The target was immunity protein 8 of a polymorphic toxin system from Nocardia: MFRKSLAIIGHAAPKSPNAVRVLATDRETAYSHCRPPLPPHLACDPPEDTVHAAIRHLLTPDIDPATFSQDNGDFMFLVEMLAGPADGSGEESFQFEVCTPGWLHERVRREGPVTGRHQVIVDSFDWPALQGFFQRLVTRCSGADWREVATKLGRYGHWEFEDYTPGPDNI

The starting binder was a 116-residue nanobody: EVQLVESGGGLVQAGGSLGLSCSASGLTDRIELLGWYRQAPGKQREFVARINEEGDAKYADTVKGRFTISRDNAKNTVYLQMNSLKPEDTAVYYCSSVTEDSRQYWGQGTLVTVSS

Co-folded model of the target and the binder:
Amino acid sequence: MFRKSLAIIGHAAPKSPNAVRVLATDRETAYSHCRPPLPPHLACDPPEDTVHAAIRHLLTPDIDPATFSQDNGDFMFLVEMLAGPADGSGEESFQFEVCTPGWLHERVRREGPVTGRHQVIVDSFDWPALQGFFQRLVTRCSGADWREVATKLGRYGHWEFEDYTPGPDNI
Amino acid sequence: EVQLVESGGGLVQAGGSLGLSCSASGLTDRIELLGWYRQAPGKQREFVARINEEGDAKYADTVKGRFTISRDNAKNTVYLQMNSLKPEDTAVYYCSSVTEDSRQYWGQGTLVTVSS
Repeated sequence: MFRKSLAIIGHAAPKSPNAVRVLATDRETAYSHCRPPLPPHLACDPPEDTVHAAIRHLLTPDIDPATFSQDNGDFMFLVEMLAGPADGSGEESFQFEVCTPGWLHERVRREGPVTGRHQVIVDSFDWPALQGFFQRLVTRCSGADWREVATKLGRYGHWEFEDYTPGPDNI
Repeated sequence: EVQLVESGGGLVQAGGSLGLSCSASGLTDRIELLGWYRQAPGKQREFVARINEEGDAKYADTVKGRFTISRDNAKNTVYLQMNSLKPEDTAVYYCSSVTEDSRQYWGQGTLVTVSS
């Protein structure tokens, strides 16, 4: 029986590819082998196979987290997570719908079955807890290059390039 | 007090062009991102374009190739040049700034109407 940690998104899927990368993510150990500054031809490089994401910004275009009030009501709002390589520059967007079970219940009552993809389901509005959740999510998504990391993040959030396919017409 | 002031909205015919600008004032932290969102009646606010301090720009797929974002860091001003406008571009356009501490600020919006 598989038991995943308390992941709010995606309910503990038993065969997630995420499990494959856990054993290779001890990045601190890899870096400890690169101790002294070296001449250019004697560099001690860490393994380059592991790229980690860093959150640049968590944006909420629908609400102001400092003043948002849950007035005992159900809600949904968007989070734009801008993230990029931890040891590089740049950012890409991964969008999430943060919603309560009650809001989702009303959506299902009106529309019928929904996939629930890109949703973060919460009991209440707690911005620091949400920030912590996104940080833990990003920590679990490492890979050999940024494209792999972004693909893994796109399993949880709507990655701005996830639906892009090269070229129309005969492609 | 942080203020974002948009200007340049108005009525334009399909195929036409319009330039928007937005000035940010009252900020004590460095602005990392400047951008534009839009909201059509009955729809959610959607991303249009953003530009970072280095001048790297990102665009929504629906506006790529037609819109150009730019910024003047000395003036804390962002611009959106909109070309080949279509009726579906009709919306209130909101300026947004994101400071280094991830605070997001909004303007009051400027209406762009594209008639067919």

The site centered on the target's strand residues His57, Leu59 and Glu80, and its loop residues Glu91 and Glu160. Numbering is sequential along each chain, with no antibody scheme. All structures and effects on binding described here were computational predictions, not measurements.

## Mutant 1: S102N

Ser102, in the binder's CDR3 loop, hydrogen-bonded to target His57. With S102N, the predicted grip on the target loosened. No reliable pose emerged, but the larger amide may have fitted poorly beside the histidine. The starting binder remained the working design.

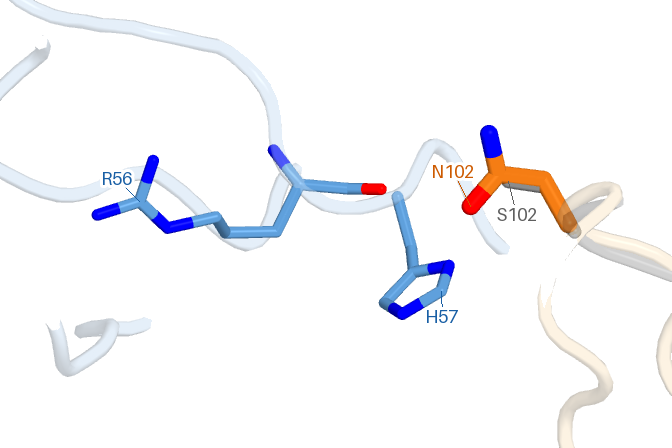
S102N near target Arg56 and His57, with the old side chain gray, the new one orange and target residues blue. Only one of the repeated predictions is pictured each time, with dashes for its possible hydrogen bonds; the text goes by what most predictions agree on, which may be fewer bonds.

## Mutant 2: R30D

R30D reversed the charge of a CDR1 residue with no lasting target contact. Judged against the working design, the modelled hold was firmer, and the mutation was kept. Asp30 made no stable contact either, but the binder shifted, and its Arg50 exchanged salt bridges to target Glu91 and Glu160 for one to Glu80. The benefit was probably indirect.

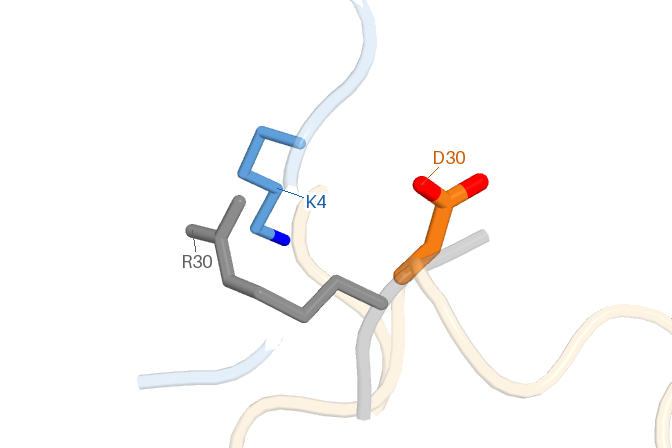
R30D, shown with target Lys4.

## Mutant 3: D30W, E100Y, S102Q

Of the binder residues replaced, Asp30 lacked a steady partner, Glu100 grazed target His57, and Ser102 hydrogen-bonded to and rested against it. For predicted binding, the combination was severely detrimental. The pose was uncertain, although crowding around His57 was a plausible cause.

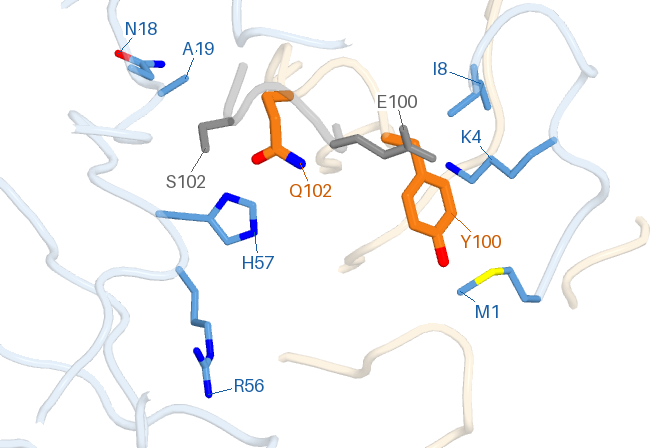
S102Q and E100Y, with target residues including Arg56 and His57.

## Mutant 4: L33F, E53D, D101K

Leu33 in CDR1 brushed target His57, Leu82 and Glu91, while binder Glu53 and Asp101 had no consistent contacts. Together, the mutations impaired computed binding. In a shifted pose, Phe33 lay against His57 and Glu91, and binder Arg50 regained its Glu91 salt bridge. These added contacts did not explain the loss.

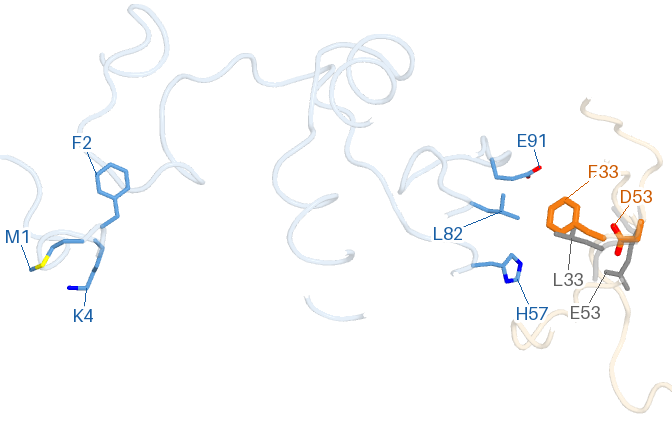
L33F and E53D, with target residues including His57, Leu82 and Glu91.

## Mutant 5: S102I

S102I removed the hydroxyl from the serine that bonded to target His57. Introducing it brought a steep decline in predicted binding, with no dependable pose. A branched hydrocarbon cannot hydrogen-bond, and it probably needed more room than the position offered.

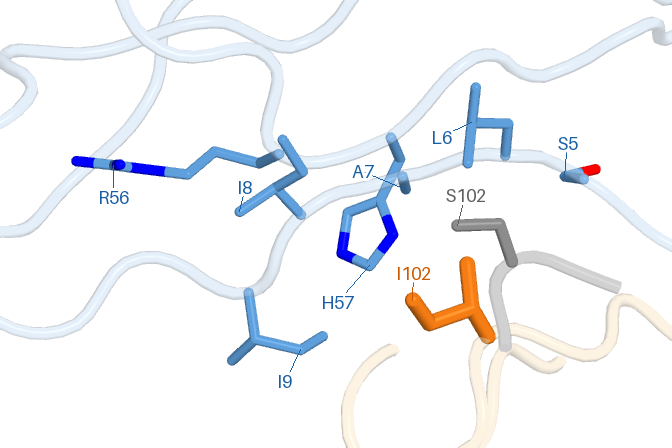
S102I, with target residues including Arg56 and His57.

## Mutant 6: D30L, E32L, T99L

Leucine replaced binder Asp30, which had no regular partner, and Glu32 and Thr99, which lightly touched target His57. The set weakened the modelled interaction. Leu32 packed against His57 and binder Gln104 hydrogen-bonded to the target's Thr60 backbone. However, the shifted binder lost Val98's packing against His57 and Leu59 and Ser102's hydrogen bond, which likely outweighed the gains.

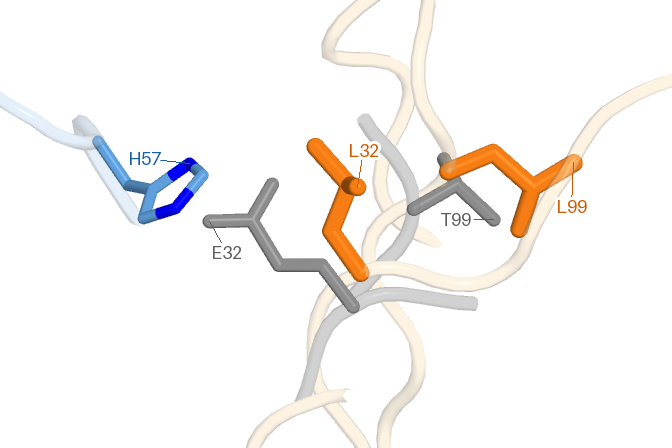
E32L and T99L, with target His57.

## Mutant 7: S102T, R103G, Q104H

In this CDR3 stretch, Ser102 bonded to target His57, Arg103 had no settled contact, and Gln104 leaned on target Leu59. The mutant's predicted grip loosened sharply, and it could not be placed reliably. Threonine's extra methyl, glycine's flexibility or histidine's ring could each have contributed.

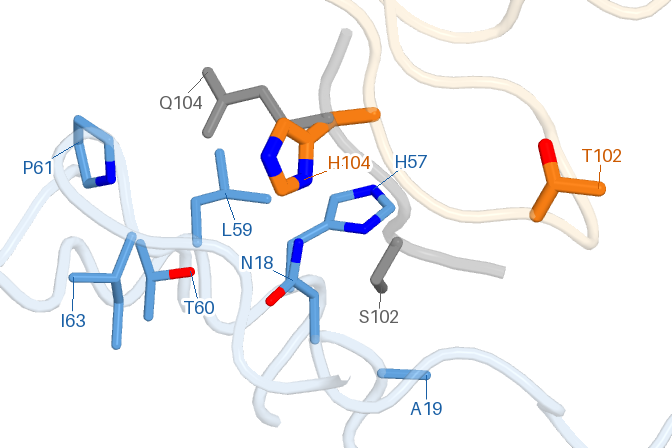
S102T and Q104H, with target residues including His57 and Leu59.

## Mutant 8: D30E, K58L, E100Q

Lys58 in CDR2 hydrogen-bonded to the backbone of target Glu91, whereas binder Asp30 had no steady contact and Glu100 skimmed target His57. Against the working design, the computed hold was looser. The pose moved, with binder Leu58 against target Glu160 and the other two positions much as before. Losing a positive hydrogen-bond donor beside acidic residues may have been the cost.

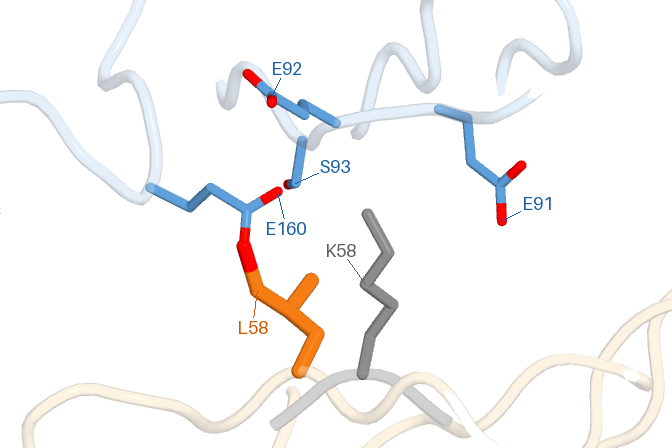
K58L, with target Glu91, Glu92, Ser93 and Glu160.

## Mutant 9: R50Q, D101L, S102R

Arg50 in CDR2 formed a salt bridge with target Glu80 and lay against Leu82. Binder Asp101 had no fixed partner, and Ser102 engaged target His57. The mutations were predicted to be highly detrimental. No trustworthy pose resulted, but disturbing two polar contacts at once was a likely cause.

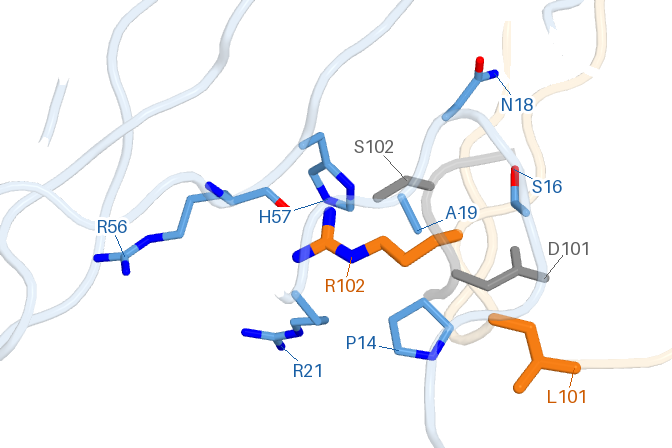
S102R and D101L, with target residues including Arg56 and His57.

## Mutant 10: E53R, K58R, E100K

Binder Glu53 lacked stable contacts, Lys58 bonded to the target's Glu91 backbone, and Glu100 just reached target His57. These mutations improved predicted binding, and all three entered the working design. In the adjusted pose, Arg58 grazed target Glu91 and Glu160, Lys100 brushed His57, and Arg53 found no steady partner. Added positive charge may have suited the acidic site, though no single mutation could be credited.

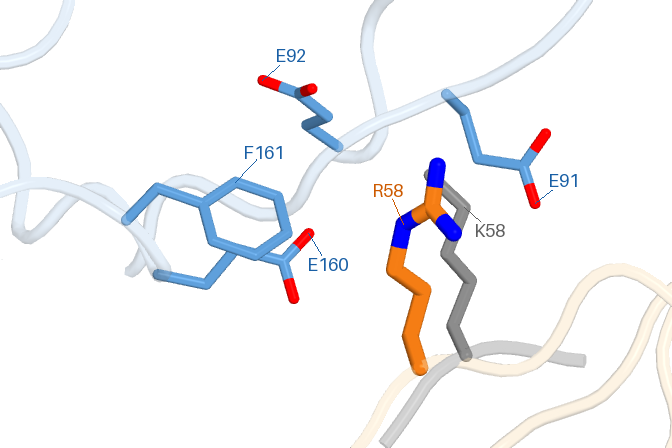
K58R, with target Glu91, Glu92, Glu160 and Phe161.

## Mutant 11: Q104W

Binder Gln104 rested on target Leu59. Introducing Q104W produced a large decline in computed binding. Trp104 still met Leu59, but the binder moved, losing Tyr37's hydrogen bond to target Glu80 and the packing of Gln44 against target Leu78 and of Ser102 against His57. The bulky ring apparently displaced the surrounding interface.

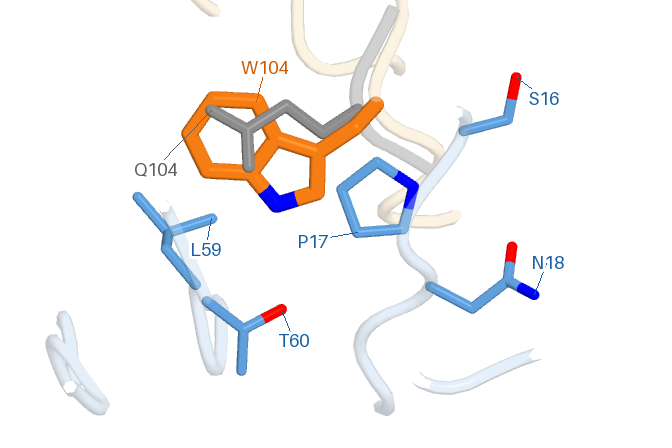
Q104W, with target residues including Leu59 and Thr60.

## Mutant 12: L33E, T99S, S102D

Binder Leu33 lightly touched target His57, Leu82 and Glu91, while Thr99 grazed His57 and Ser102 bonded to it. The combination greatly weakened the predicted interaction and left the pose unresolved. Repulsion from the acidic site and the loss of Ser102 were both possible reasons.

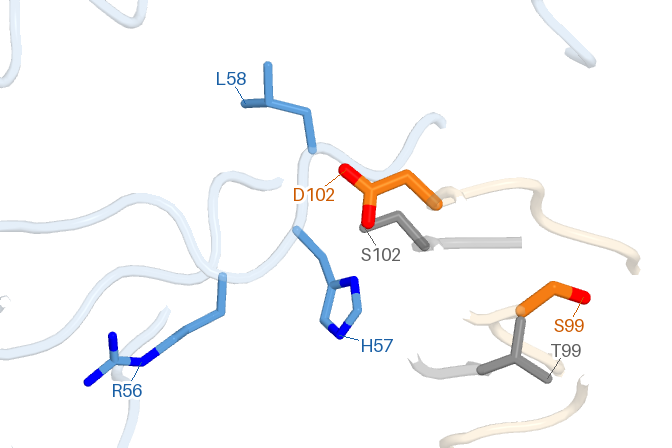
S102D and T99S, with target Arg56, His57 and Leu58.

## Mutant 13: Q104M

Q104M replaced the glutamine lying against target Leu59. The modelled grip tightened, and the mutation was carried forward. With a shift in pose, Met104 contacted both Leu59 and Pro61 of the target. Its flexible, nonpolar chain probably conformed to this hydrophobic patch better than rigid tryptophan had.

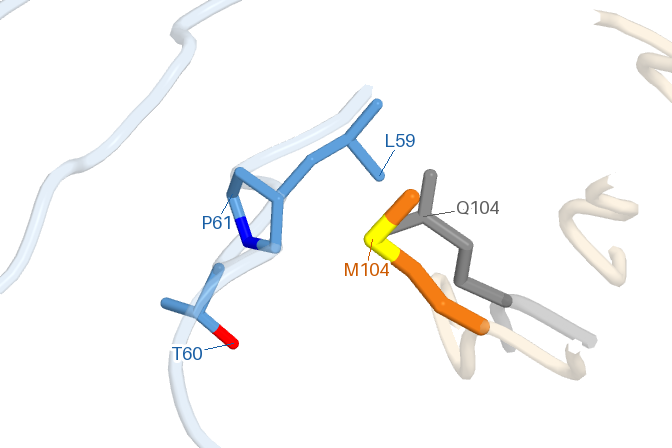
Q104M, with target Leu59, Thr60 and Pro61.

## Mutant 14: S102H

Binder Ser102 still hydrogen-bonded to and nestled against target His57. Compared with the working design, S102H had a far looser predicted hold. His102 kept both interactions and added a hydrogen bond to the target's Arg56 backbone, so contacts alone did not explain the result. The pose shifted, perhaps to accommodate the ring.

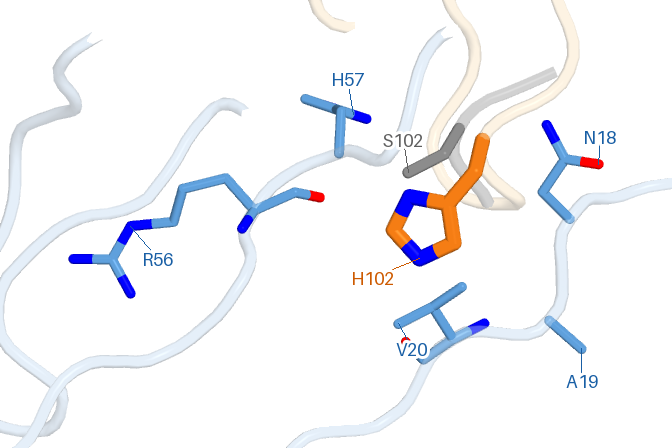
S102H, with target residues including Arg56 and His57.

## Mutant 15: E32H

In the working design, Glu32 of CDR1 hydrogen-bonded to target His57. For computed binding, E32H was detrimental. The pose changed, and His32 packed against His57 without that bond. A ring may have fitted less well than a flexible polar chain.

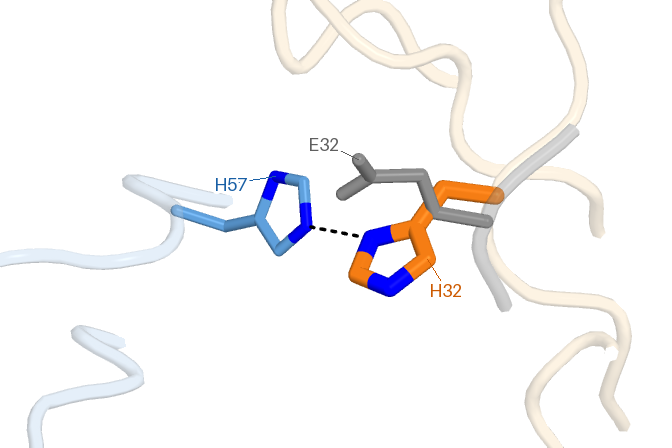
E32H, with target His57.

## Mutant 16: M104R

Binder Met104 lay across target Leu59 and Pro61. M104R left predicted binding about the same and was not adopted. Arg104 formed a salt bridge with target Glu80, and binder Leu33, Arg50 and Asn52 gained contacts with target Glu91, Glu160 and Ser89, respectively. In this new pose, binder Tyr37 lost its Pro61 packing and Glu80 hydrogen bond, and Arg50 left target Leu82. Gains and losses seemingly cancelled.

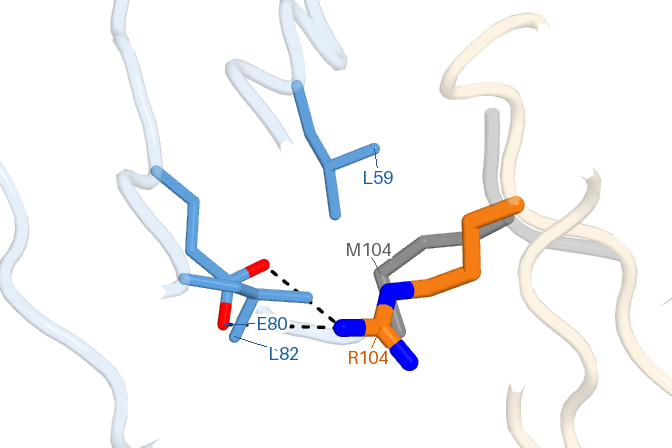
M104R, with target Leu59, Glu80 and Leu82.

## Mutant 17: E32Q

E32Q neutralized the binder glutamate that hydrogen-bonded to target His57. It brought no appreciable shift in expected binding, so Glu32 stayed. In an altered pose, Gln32 packed against His57 without the bond, as His32 had, suggesting that shape mattered more here than the charge or hydrogen bond.

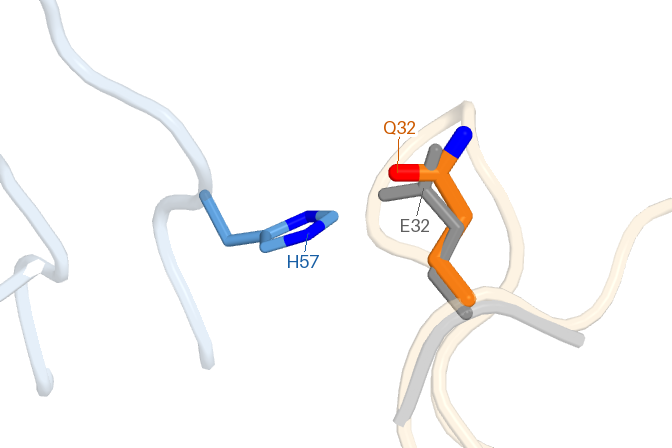
E32Q, with target His57.

## The final design and the target's preferences

The best design carried R30D, E53R, K58R, E100K and Q104M: EVQLVESGGGLVQAGGSLGLSCSASGLTDDIELLGWYRQAPGKQREFVARINREGDARYADTVKGRFTISRDNAKNTVYLQMNSLKPEDTAVYYCSSVTKDSRMYWGQGTLVTVSS

It was predicted to bind far better than the starting nanobody, with moderate confidence in the modelled interface.

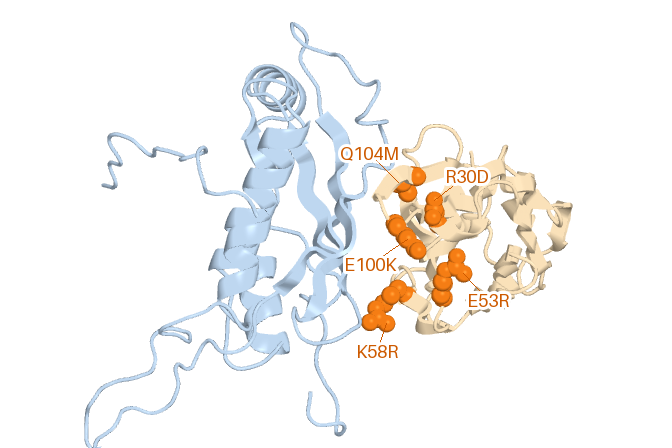
The final complex, with the target pale blue, the binder pale orange and the mutated side chains as orange spheres.

The predictions favored a binder organized around target His57 and the hydrophobic Leu59 and Pro61. Binder Ser102 supplied a small hydrogen-bonding partner for His57, and every mutant replacing it fared worse. Position 32 accepted glutamate or glutamine, while Val98 covered His57 and Leu59. Position 104 favored a long, flexible chain, either methionine on the hydrophobic patch or arginine reaching target Glu80. The framework residues Tyr37 and Trp106 packed against Pro61, with Tyr37 also bonding to Glu80.

Elsewhere, the predictions appeared to favor basic side chains facing the target's acidic residues. In the final model, binder Arg58 bonded to the Glu91 backbone and paired with Glu160, Arg103 paired with target Asp64, and Arg50 rested on target Leu82. The changes to avoid were larger residues at 102, aromatic rings at 32 or 104, and new contacts gained at the expense of CDR3's fit against His57 and Leu59.